# Substitutions in an antibody Fv against a HicA family toxin

A single tyrosine, set in a loop, stands out among the arginines, acidic residues and aliphatic side chains of one surface of the target, a HicA family toxin from a type II toxin-antitoxin system. The binder is an antibody Fv, whose heavy chain (HC) and light chain (LC) are each numbered sequentially. All structures and outcomes here are computed rather than measured, with binding predicted from a model's assessment of the interface.

Target sequence: MPYKVKVIEKVLTSLGFEKTKKKCAHARWRHPDGRGTTVPNHGCNEIGTGLFRKILKDIYITEDDFHNLI

Starting design: VH: EVQLVQSGAEVKKPGASVKVSCKASGYTFTAYRIHWVRQAPGQGLEWIGGILPLTDPTFYRRKFQGRVTMTADTSTSTVYMELSSLRSEDTAVYYCARGGTTEGGFLYWGQGTLVTVSS VL: DVQVTQSPSSLSASVGDRVTITCRSSESAIDEDGYNALSWYLHKPGKAPQLLIYEASNRLSGVPDRFSGSGSGTDFTLTISSLQPEDFATYYCQQDINMLSTFGQGTKVEIK

Backbone model:
Amino acid sequence: MPYKVKVIEKVLTSLGFEKTKKKCAHARWRHPDGRGTTVPNHGCNEIGTGLFRKILKDIYITEDDFHNLI
Amino acid sequence: EVQLVQSGAEVKKPGASVKVSCKASGYTFTAYRIHWVRQAPGQGLEWIGGILPLTDPTFYRRKFQGRVTMTADTSTSTVYMELSSLRSEDTAVYYCARGGTTEGGFLYWGQGTLVTVSS
Amino acid sequence: DVQVTQSPSSLSASVGDRVTITCRSSESAIDEDGYNALSWYLHKPGKAPQLLIYEASNRLSGVPDRFSGSGSGTDFTLTISSLQPEDFATYYCQQDINMLSTFGQGTKVEIK
């Protein structure tokens, strides 16, 4: 299922990530342990499955873990 | 307040295994890596590896791959480090550590666990 | 594996002296976001290491301002502007990139 950007941002915050850099379409999210990912920062209510899986890979969690955090 | 409390000292013979625990409190356990660092007598600090408790991905220094296993128990907020095939040079104080909430370095440390390996 | 080398391995100094310790890494400490993933620690026997500096130059809250860090990429420096009796310790730099961490071999600072 596609997830809204707001849901992804909430999970990243709960896992200790902070938004550090913002570009027109995307923002960089960084954890002090060196993990980081890039998330769309506007308008689109949902992200595609490919980008979602990349975000999970970047932050080392499973889709089931993500689902349990929402 | 973030706290890391480790298990007590161990004395082992060469060839045995040791499992050291690190109980975390005062923060969201699954949100931060736990690292293990040791110091042998007369030596510097040596990073062994780290674990992300939520999904259990582990990251080990090459020197320890094959001998170290790190696990996490989210129900008790405890990380374990097991080192097998012990040798006398594994005699050291073993620390668990966590990075800062916003700081990039290892801000919080356990009290250390002395592991002695003697024949 | 990343190699991290400190210089000197040991030094003797008097109270009030300026002390400089260097740290050199075989690989750049700059991450994808332009931050230097390089930290400095103070370590005394029988105690856990104590974080002083993170991200090359950010002093941890509560650390005296006589401690400062500088450098970028592969070359870093810790400076103690006026050595105090409590600064007798071993100092370590640490690089943390690609989810792997490496400590330097340490620099022992002894008070004359």

Each mutant is made from the incumbent, the best design so far, and is compared with it. The starting design is the first incumbent.

## 1. LC Asp33Gly

The first substitution removes an acidic side chain from CDR-L1. The starting design cannot be placed reliably on the target, so LC Asp33 has no known partners.

The change is predicted to diminish binding and is dropped. The mutant's placement is also uncertain, leaving no contacts to explain the result. Losing the aspartate or making the loop more flexible could each be costly.

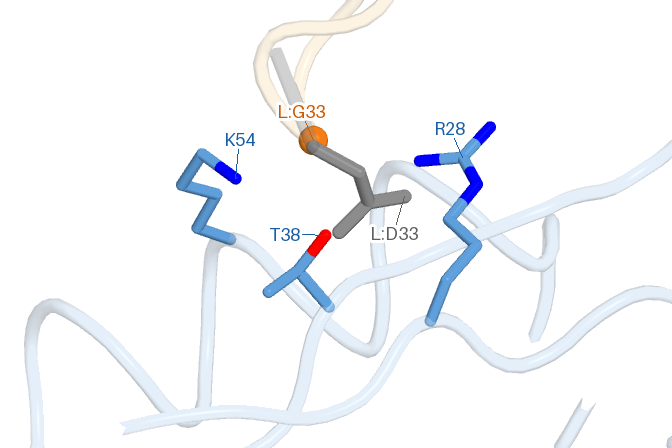
LC Asp33Gly near target Arg28, Thr38 and Lys54, with the old binder overlaid on the new pose, the old residue in gray, the new one in orange and target residues in blue. Here and below, any dashes link polar atoms that lie close in one sampled model; the text goes by what most predictions agree on, which may be fewer bonds.

## 2. HC Arg33His

In CDR-H1, a long, positive arginine with no assignable contacts gives way to a shorter, mostly neutral histidine.

Predicted affinity falls, and the arginine stays. The binding geometry remains unresolved, so a need for arginine's reach or charge is only a conjecture.

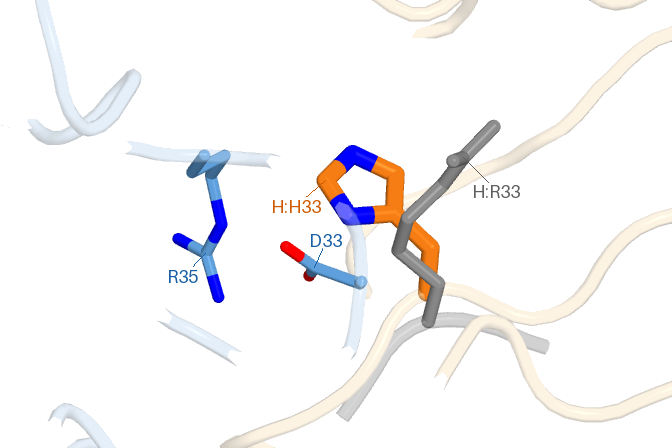
HC Arg33His with target Asp33 and Arg35.

## 3. HC Leu52Gln

This mutant exchanges a CDR-H2 leucine, whose partners are undetermined, for a polar amide of similar size.

The substitution is predicted to destabilize the complex and is set aside. No dependable pose emerges, although the result may reflect a preference for a nonpolar side chain here.

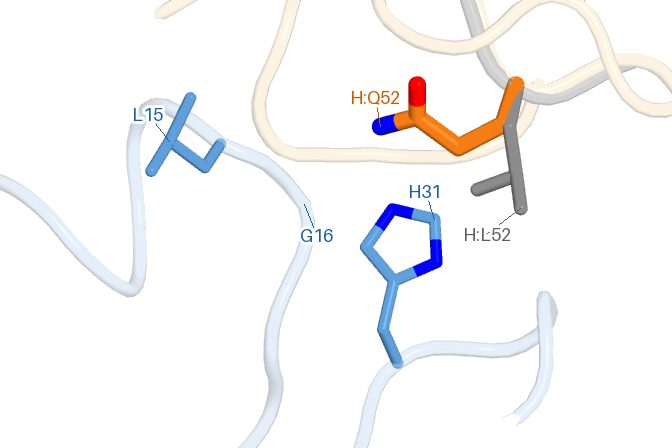
HC Leu52Gln with target Leu15, Gly16 and His31, the old binder superimposed on the new pose.

## 4. LC Asp33Phe

The CDR-L1 aspartate, still without defined contacts, now becomes a bulky aromatic residue.

Phenylalanine is predicted to diminish binding, so the incumbent stands. The pose is again unreliable. Since both a tiny and a large replacement fare worse, the short acidic side chain itself probably contributes something.

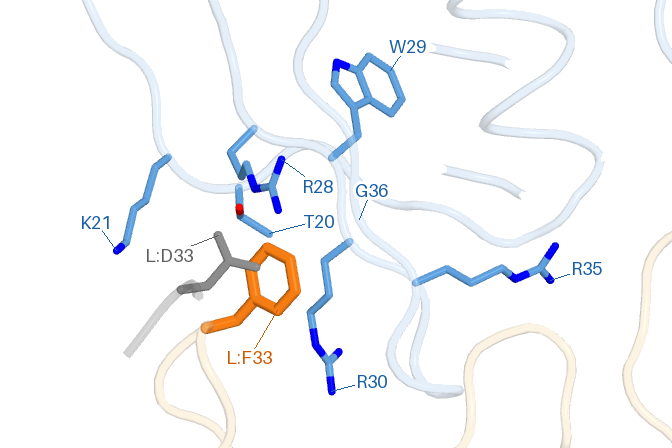
LC Asp33Phe amid target residues including Thr20, Lys21, Arg28 and Arg30.

## 5. LC Met99Lys

Lysine puts a positive charge in CDR-L3, replacing a flexible, nonpolar methionine whose neighbors on the target cannot be identified.

Predicted affinity falls, and methionine is retained. An added cation may be unwelcome near an arginine-rich surface, but the modelled complex is too uncertain to show this.

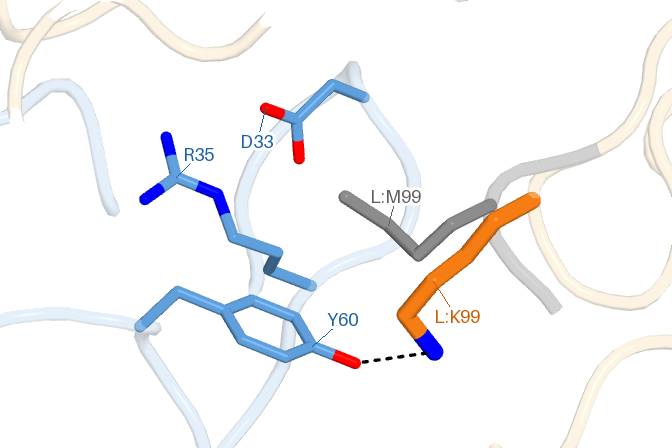
LC Met99Lys with target Asp33, Arg35 and Tyr60.

## 6. HC Phe59Thr and LC Tyr35Trp

Two aromatic positions change together: CDR-H2 loses a ring, and CDR-L1 receives a larger one. Neither original residue has established contacts.

The pair is predicted to destabilize the complex, and neither substitution is kept. With two changes and no trustworthy geometry, the cost cannot be assigned to either.

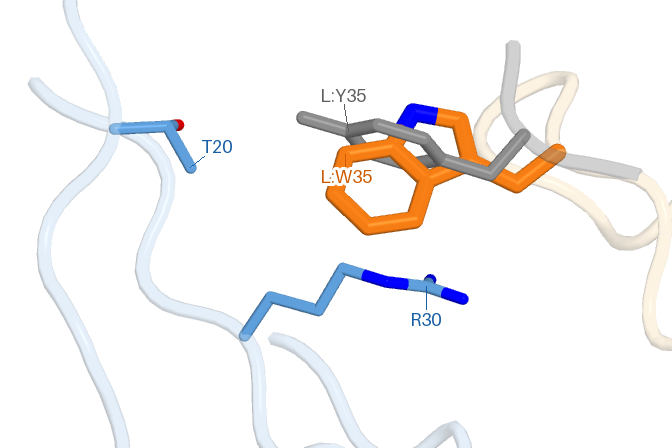
LC Tyr35Trp with target Thr20 and Arg30.

## 7. HC Gly99Asn

This substitution adds a small amide side chain to CDR-H3, at a glycine whose position relative to the target is undefined.

Predicted affinity rises sharply, and the mutant becomes the incumbent. The complex now has a well-defined pose, in which HC Asn99 hydrogen bonds to the backbone of target Pro32 and rests against target Pro32 and Asp33. A short side chain bonded to backbone allows little play, so it plausibly fixes the antibody's register on this target loop. Replacing glycine may also stiffen CDR-H3.

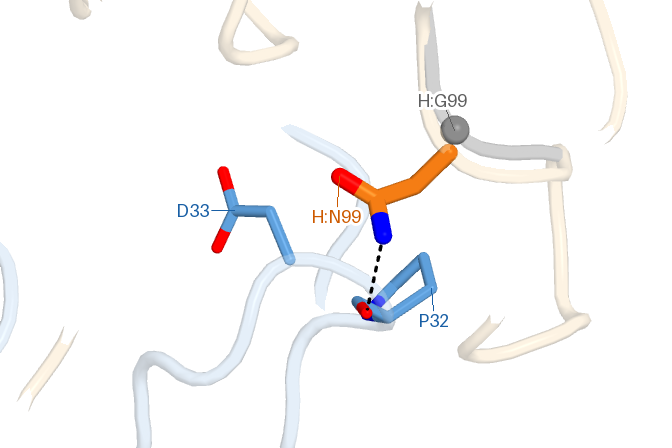
HC Gly99Asn with target Pro32 and Asp33.

## 8. HC Phe59Glu

In the new incumbent, HC Phe59 of CDR-H2 lies against target Tyr60. Glutamate replaces its ring with a carboxylate.

This is predicted to diminish binding, and phenylalanine stays. HC Glu59 finds no lasting partner. Elsewhere, HC Arg33 loses its hydrogen bond to the backbone of target Asp33 and sits near the like charge of target Arg35, while HC Thr102 gains contact with target Glu18. The ring probably both covers the tyrosine and helps keep neighboring interactions aligned.

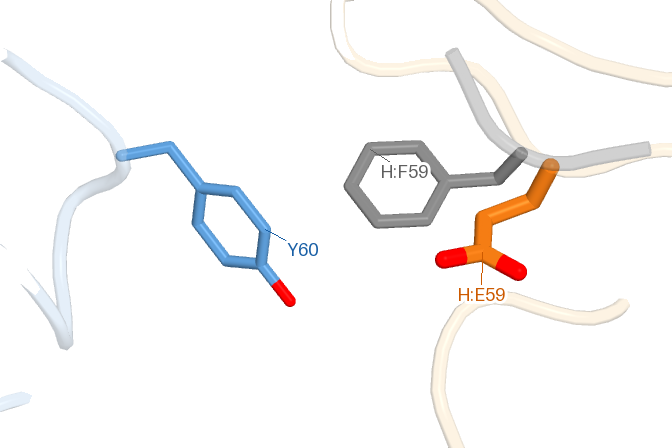
HC Phe59Glu with target Tyr60.

## 9. HC Leu52Tyr

HC Leu52 in CDR-H2 leans on target Arg35. Tyrosine brings a larger, flatter side chain tipped with a hydroxyl.

Predicted affinity falls, leaving the incumbent in place. Yet HC Tyr52 keeps the contact with target Arg35, adds a hydrogen bond to it and reaches target Tyr60, so the contacts do not explain the loss. Taken with the glutamine mutant, the result suggests that a compact aliphatic residue fits best, perhaps because polar groups are costly to bury here.

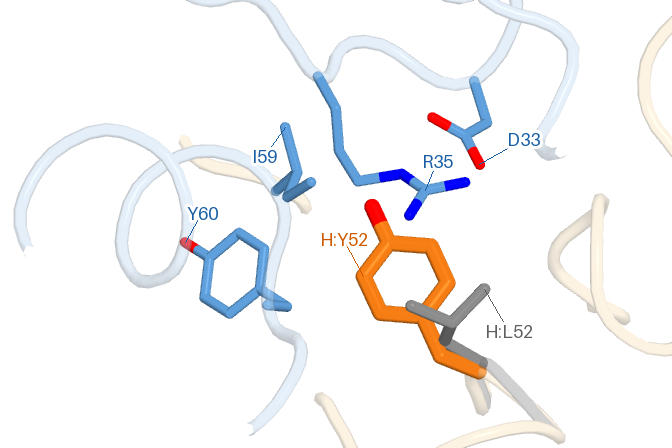
HC Leu52Tyr with target Asp33, Arg35, Ile59 and Tyr60.

## 10. LC Ile30Thr

A CDR-L1 isoleucine that makes no persistent contact with the target becomes the smaller, more polar threonine.

Predicted affinity is essentially unchanged, and the incumbent keeps its isoleucine. Threonine does not engage the target either. Two salt bridges disappear, from LC Glu32 to target Arg28 and from LC Glu55 to target Arg30, as does the packing of LC Asp33 against target Arg30. These particular interactions may therefore contribute little on balance.

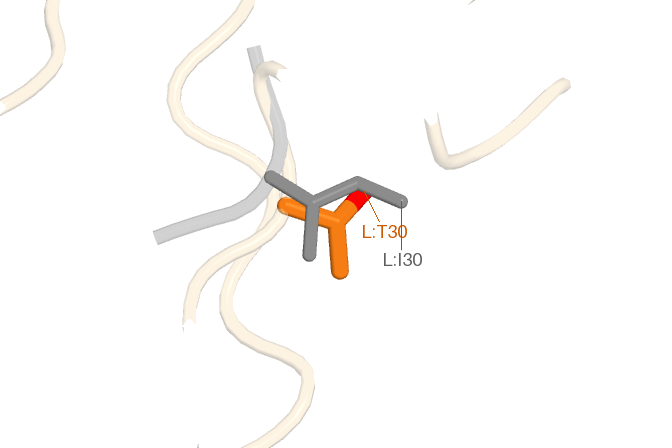
LC Ile30Thr, with no target residue near enough to be drawn.

## 11. HC Asn99Ser and LC Tyr35Asp

HC Asn99 in CDR-H3 bonds to the backbone of target Pro32 and touches both that proline and target Asp33. LC Tyr35 in CDR-L1 lies along target Arg30. Both give way to smaller residues.

Together, the substitutions are predicted to destabilize the complex, and both are discarded. Serine still touches target Pro32 but loses the hydrogen bond and the contact with target Asp33. The new aspartate only grazes target Arg30, despite its complementary charge. Each may be too short for its role, though their effects cannot be separated.

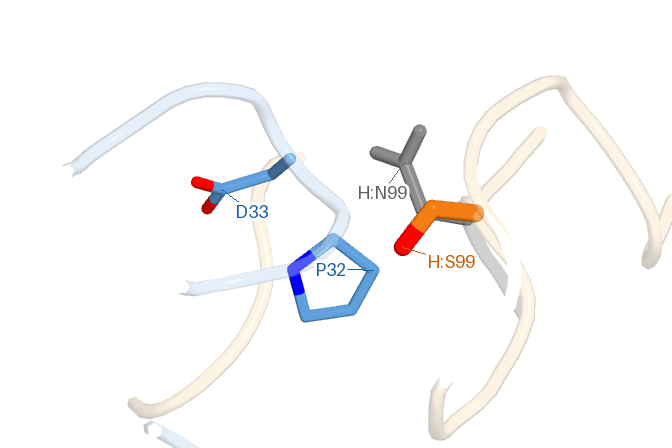
HC Asn99Ser with target Pro32 and Asp33.

## 12. HC Thr55Gln and LC Asp33Glu

This mutant lengthens two side chains. HC Thr55 in CDR-H2 hydrogen bonds to the backbone of target Tyr60 and contacts target Ile61. LC Asp33 in CDR-L1 nestles against target Arg28 and Arg30, forms salt bridges with both, and makes a backbone hydrogen bond to target Lys21.

Predicted affinity falls steeply, and the incumbent is retained. The mutant can no longer be positioned with confidence. Extra length could push either polar group out of alignment, even though glutamate preserves the charge, but which substitution matters more is unknown.

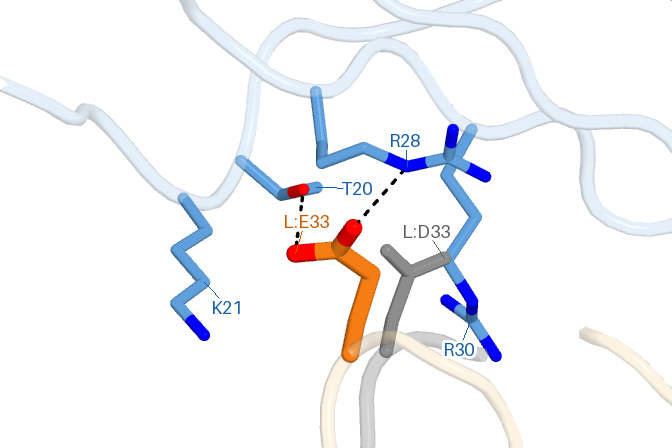
LC Asp33Glu with target Thr20, Lys21, Arg28 and Arg30.

## 13. HC Thr55Ser and HC Pro57Ala

Two CDR-H2 residues are trimmed. HC Thr55, which bonds to the backbone of target Tyr60 and touches target Ile61, loses a methyl group. HC Pro57, which sits against target Tyr60, loses its ring.

The combination is predicted to boost binding, and both substitutions pass into the incumbent. Serine preserves the hydrogen bond but gives up target Ile61, while alanine still meets the tyrosine. In addition, HC Leu52 now reaches target Tyr60, and HC Leu54 reaches target Leu15. The smaller residues may let the loop settle closer, although neither can be credited alone.

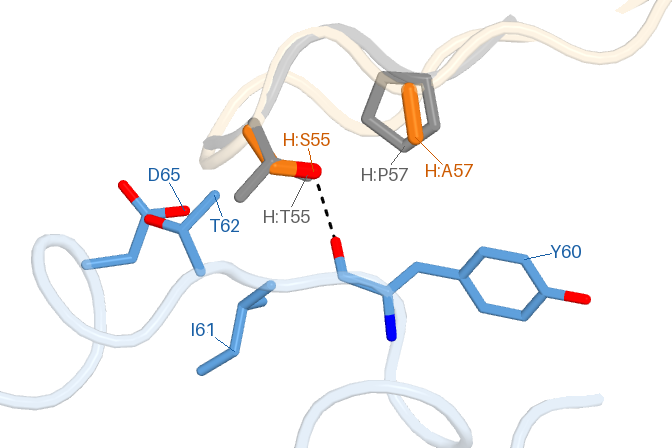
HC Thr55Ser and HC Pro57Ala with target Tyr60, Ile61, Thr62 and Asp65.

## 14. HC Tyr32Thr and HC Glu103Trp

Here CDR-H1 loses an aromatic ring and CDR-H3 gains one. HC Tyr32 covers target His31 and Pro32, whereas HC Glu103 merely brushes that proline.

The exchange is predicted to diminish binding and is not carried forward. Tryptophan settles against target Arg30, His31 and Pro32, but threonine makes only glancing contact with target His31, Asp33 and Arg35. The new ring may fail to make up for the old one, or it may carry a cost of its own.

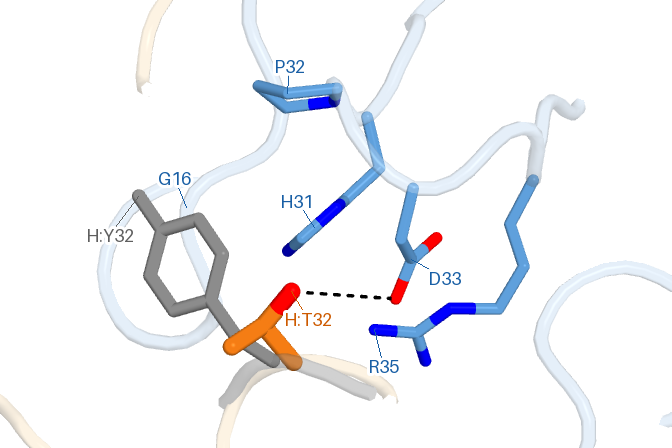
HC Tyr32Thr with target Gly16, His31, Pro32, Asp33 and Arg35.

## 15. HC Thr30Ile and LC Asp31Gln

HC Thr30 in CDR-H1, which has no consistent target partner, becomes hydrophobic. LC Asp31 in CDR-L1, which forms a salt bridge with target Arg30, becomes neutral.

Predicted affinity rises, making this double mutant the incumbent. The isoleucine lightly touches target Leu69, and the glutamine skims target Arg30. HC Ser55 gains contact with target Ile61, while target Arg30 loses its packing with LC Asp33 and its salt bridge with LC Glu55. These contacts do not readily explain the gain. Less charge crowding in the acidic CDR-L1 is one possibility, but neither substitution is tested alone.

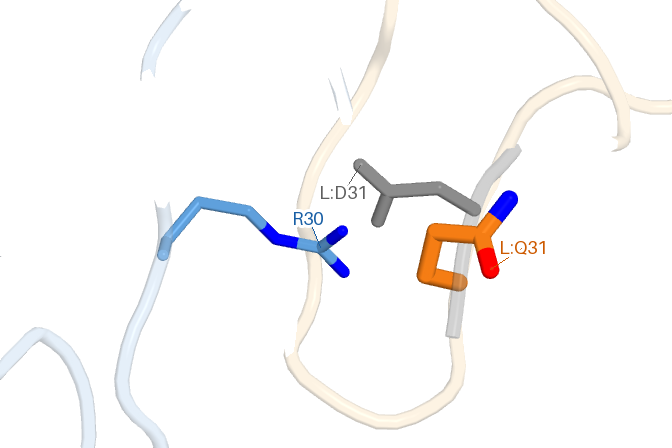
LC Asp31Gln with target Arg30.

## 16. HC Leu54Pro and HC Ala57Lys

Within CDR-H2, HC Leu54 fits against target Leu15, Ile61 and Asp65, and HC Ala57 abuts target Tyr60. Proline constrains the backbone at the first position, and lysine adds length and charge at the second.

The pair is predicted to destabilize the complex severely and is rejected. Lysine maintains contact with target Tyr60, but proline loses target Leu15 and scarcely reaches the other two residues. HC Tyr32 parts from target Pro32, and HC Ser55 from target Ile61. LC Asp33 loses its salt bridge with target Arg28 while gaining a hydrogen bond to target Thr20. Such scattered changes suggest that one or both substitutions shift the whole interface.

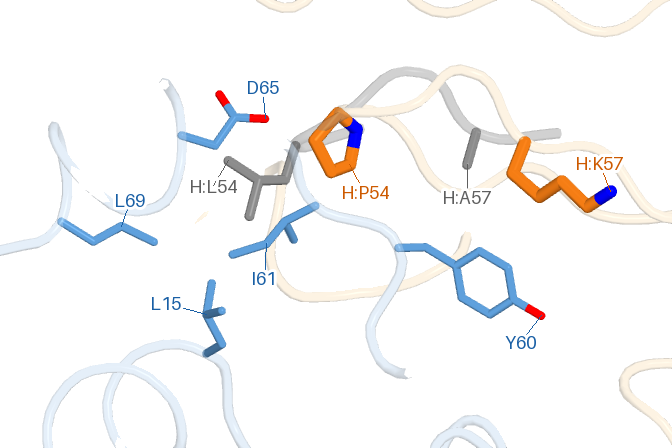
HC Leu54Pro and HC Ala57Lys with target Leu15, Tyr60, Ile61, Asp65 and Leu69.

## The final design

The best design overall is mutant 15, which carries HC Thr30Ile, Thr55Ser, Pro57Ala and Gly99Asn together with LC Asp31Gln. Its interface is modelled with confidence, and its predicted binding is far better than that of the starting design.

Final sequence: VH: EVQLVQSGAEVKKPGASVKVSCKASGYTFIAYRIHWVRQAPGQGLEWIGGILPLSDATFYRRKFQGRVTMTADTSTSTVYMELSSLRSEDTAVYYCARNGTTEGGFLYWGQGTLVTVSS VL: DVQVTQSPSSLSASVGDRVTITCRSSESAIQEDGYNALSWYLHKPGKAPQLLIYEASNRLSGVPDRFSGSGSGTDFTLTISSLQPEDFATYYCQQDINMLSTFGQGTKVEIK

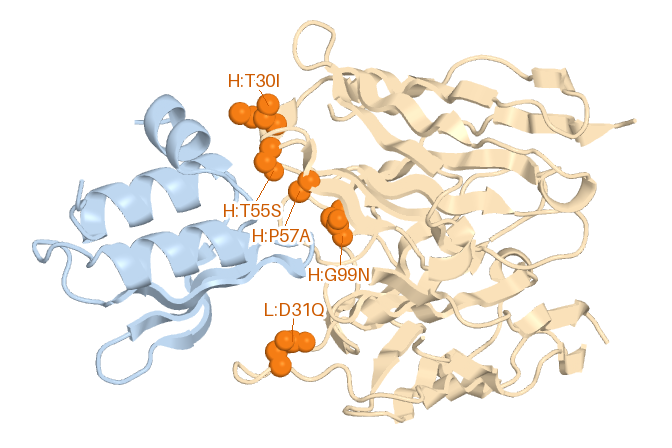
The whole final complex, with the target in pale blue, the binder in pale orange and side chains that differ from the start as orange spheres.

## What this target wants from a binder

At the loop containing target Pro32 and Asp33, the predictions favor hydrogen bonds to the backbone. HC Asn99 is the clearest case, as the only single substitution to bring a large predicted gain. HC Arg33 bonds to the same loop, and the ring of HC Tyr32 covers target His31 and Pro32.

Around target Tyr60, they favor a close-fitting, nonpolar rim of HC Leu52, HC Ala57, HC Phe59 and LC Met99. A small hydroxyl residue at HC position 55 bonds to the tyrosine's backbone, while HC Leu54 extends the hydrophobic contact to target Leu15 and Ile61.

At target Arg28 and Arg30, the preferred partners are a short acid at LC position 33 and, less certainly, tyrosine at LC position 35. The salt bridges from LC Asp31, Glu32 and Glu55 appear more dispensable.

The predictions disfavor polar or charged replacements in the nonpolar rim. They weigh most heavily against two paired changes: lengthening HC position 55 along with LC position 33, and combining HC Pro54 with HC Lys57. Throughout, side chains of suitable size and chemistry appear to matter more to predicted binding than simply adding contacts.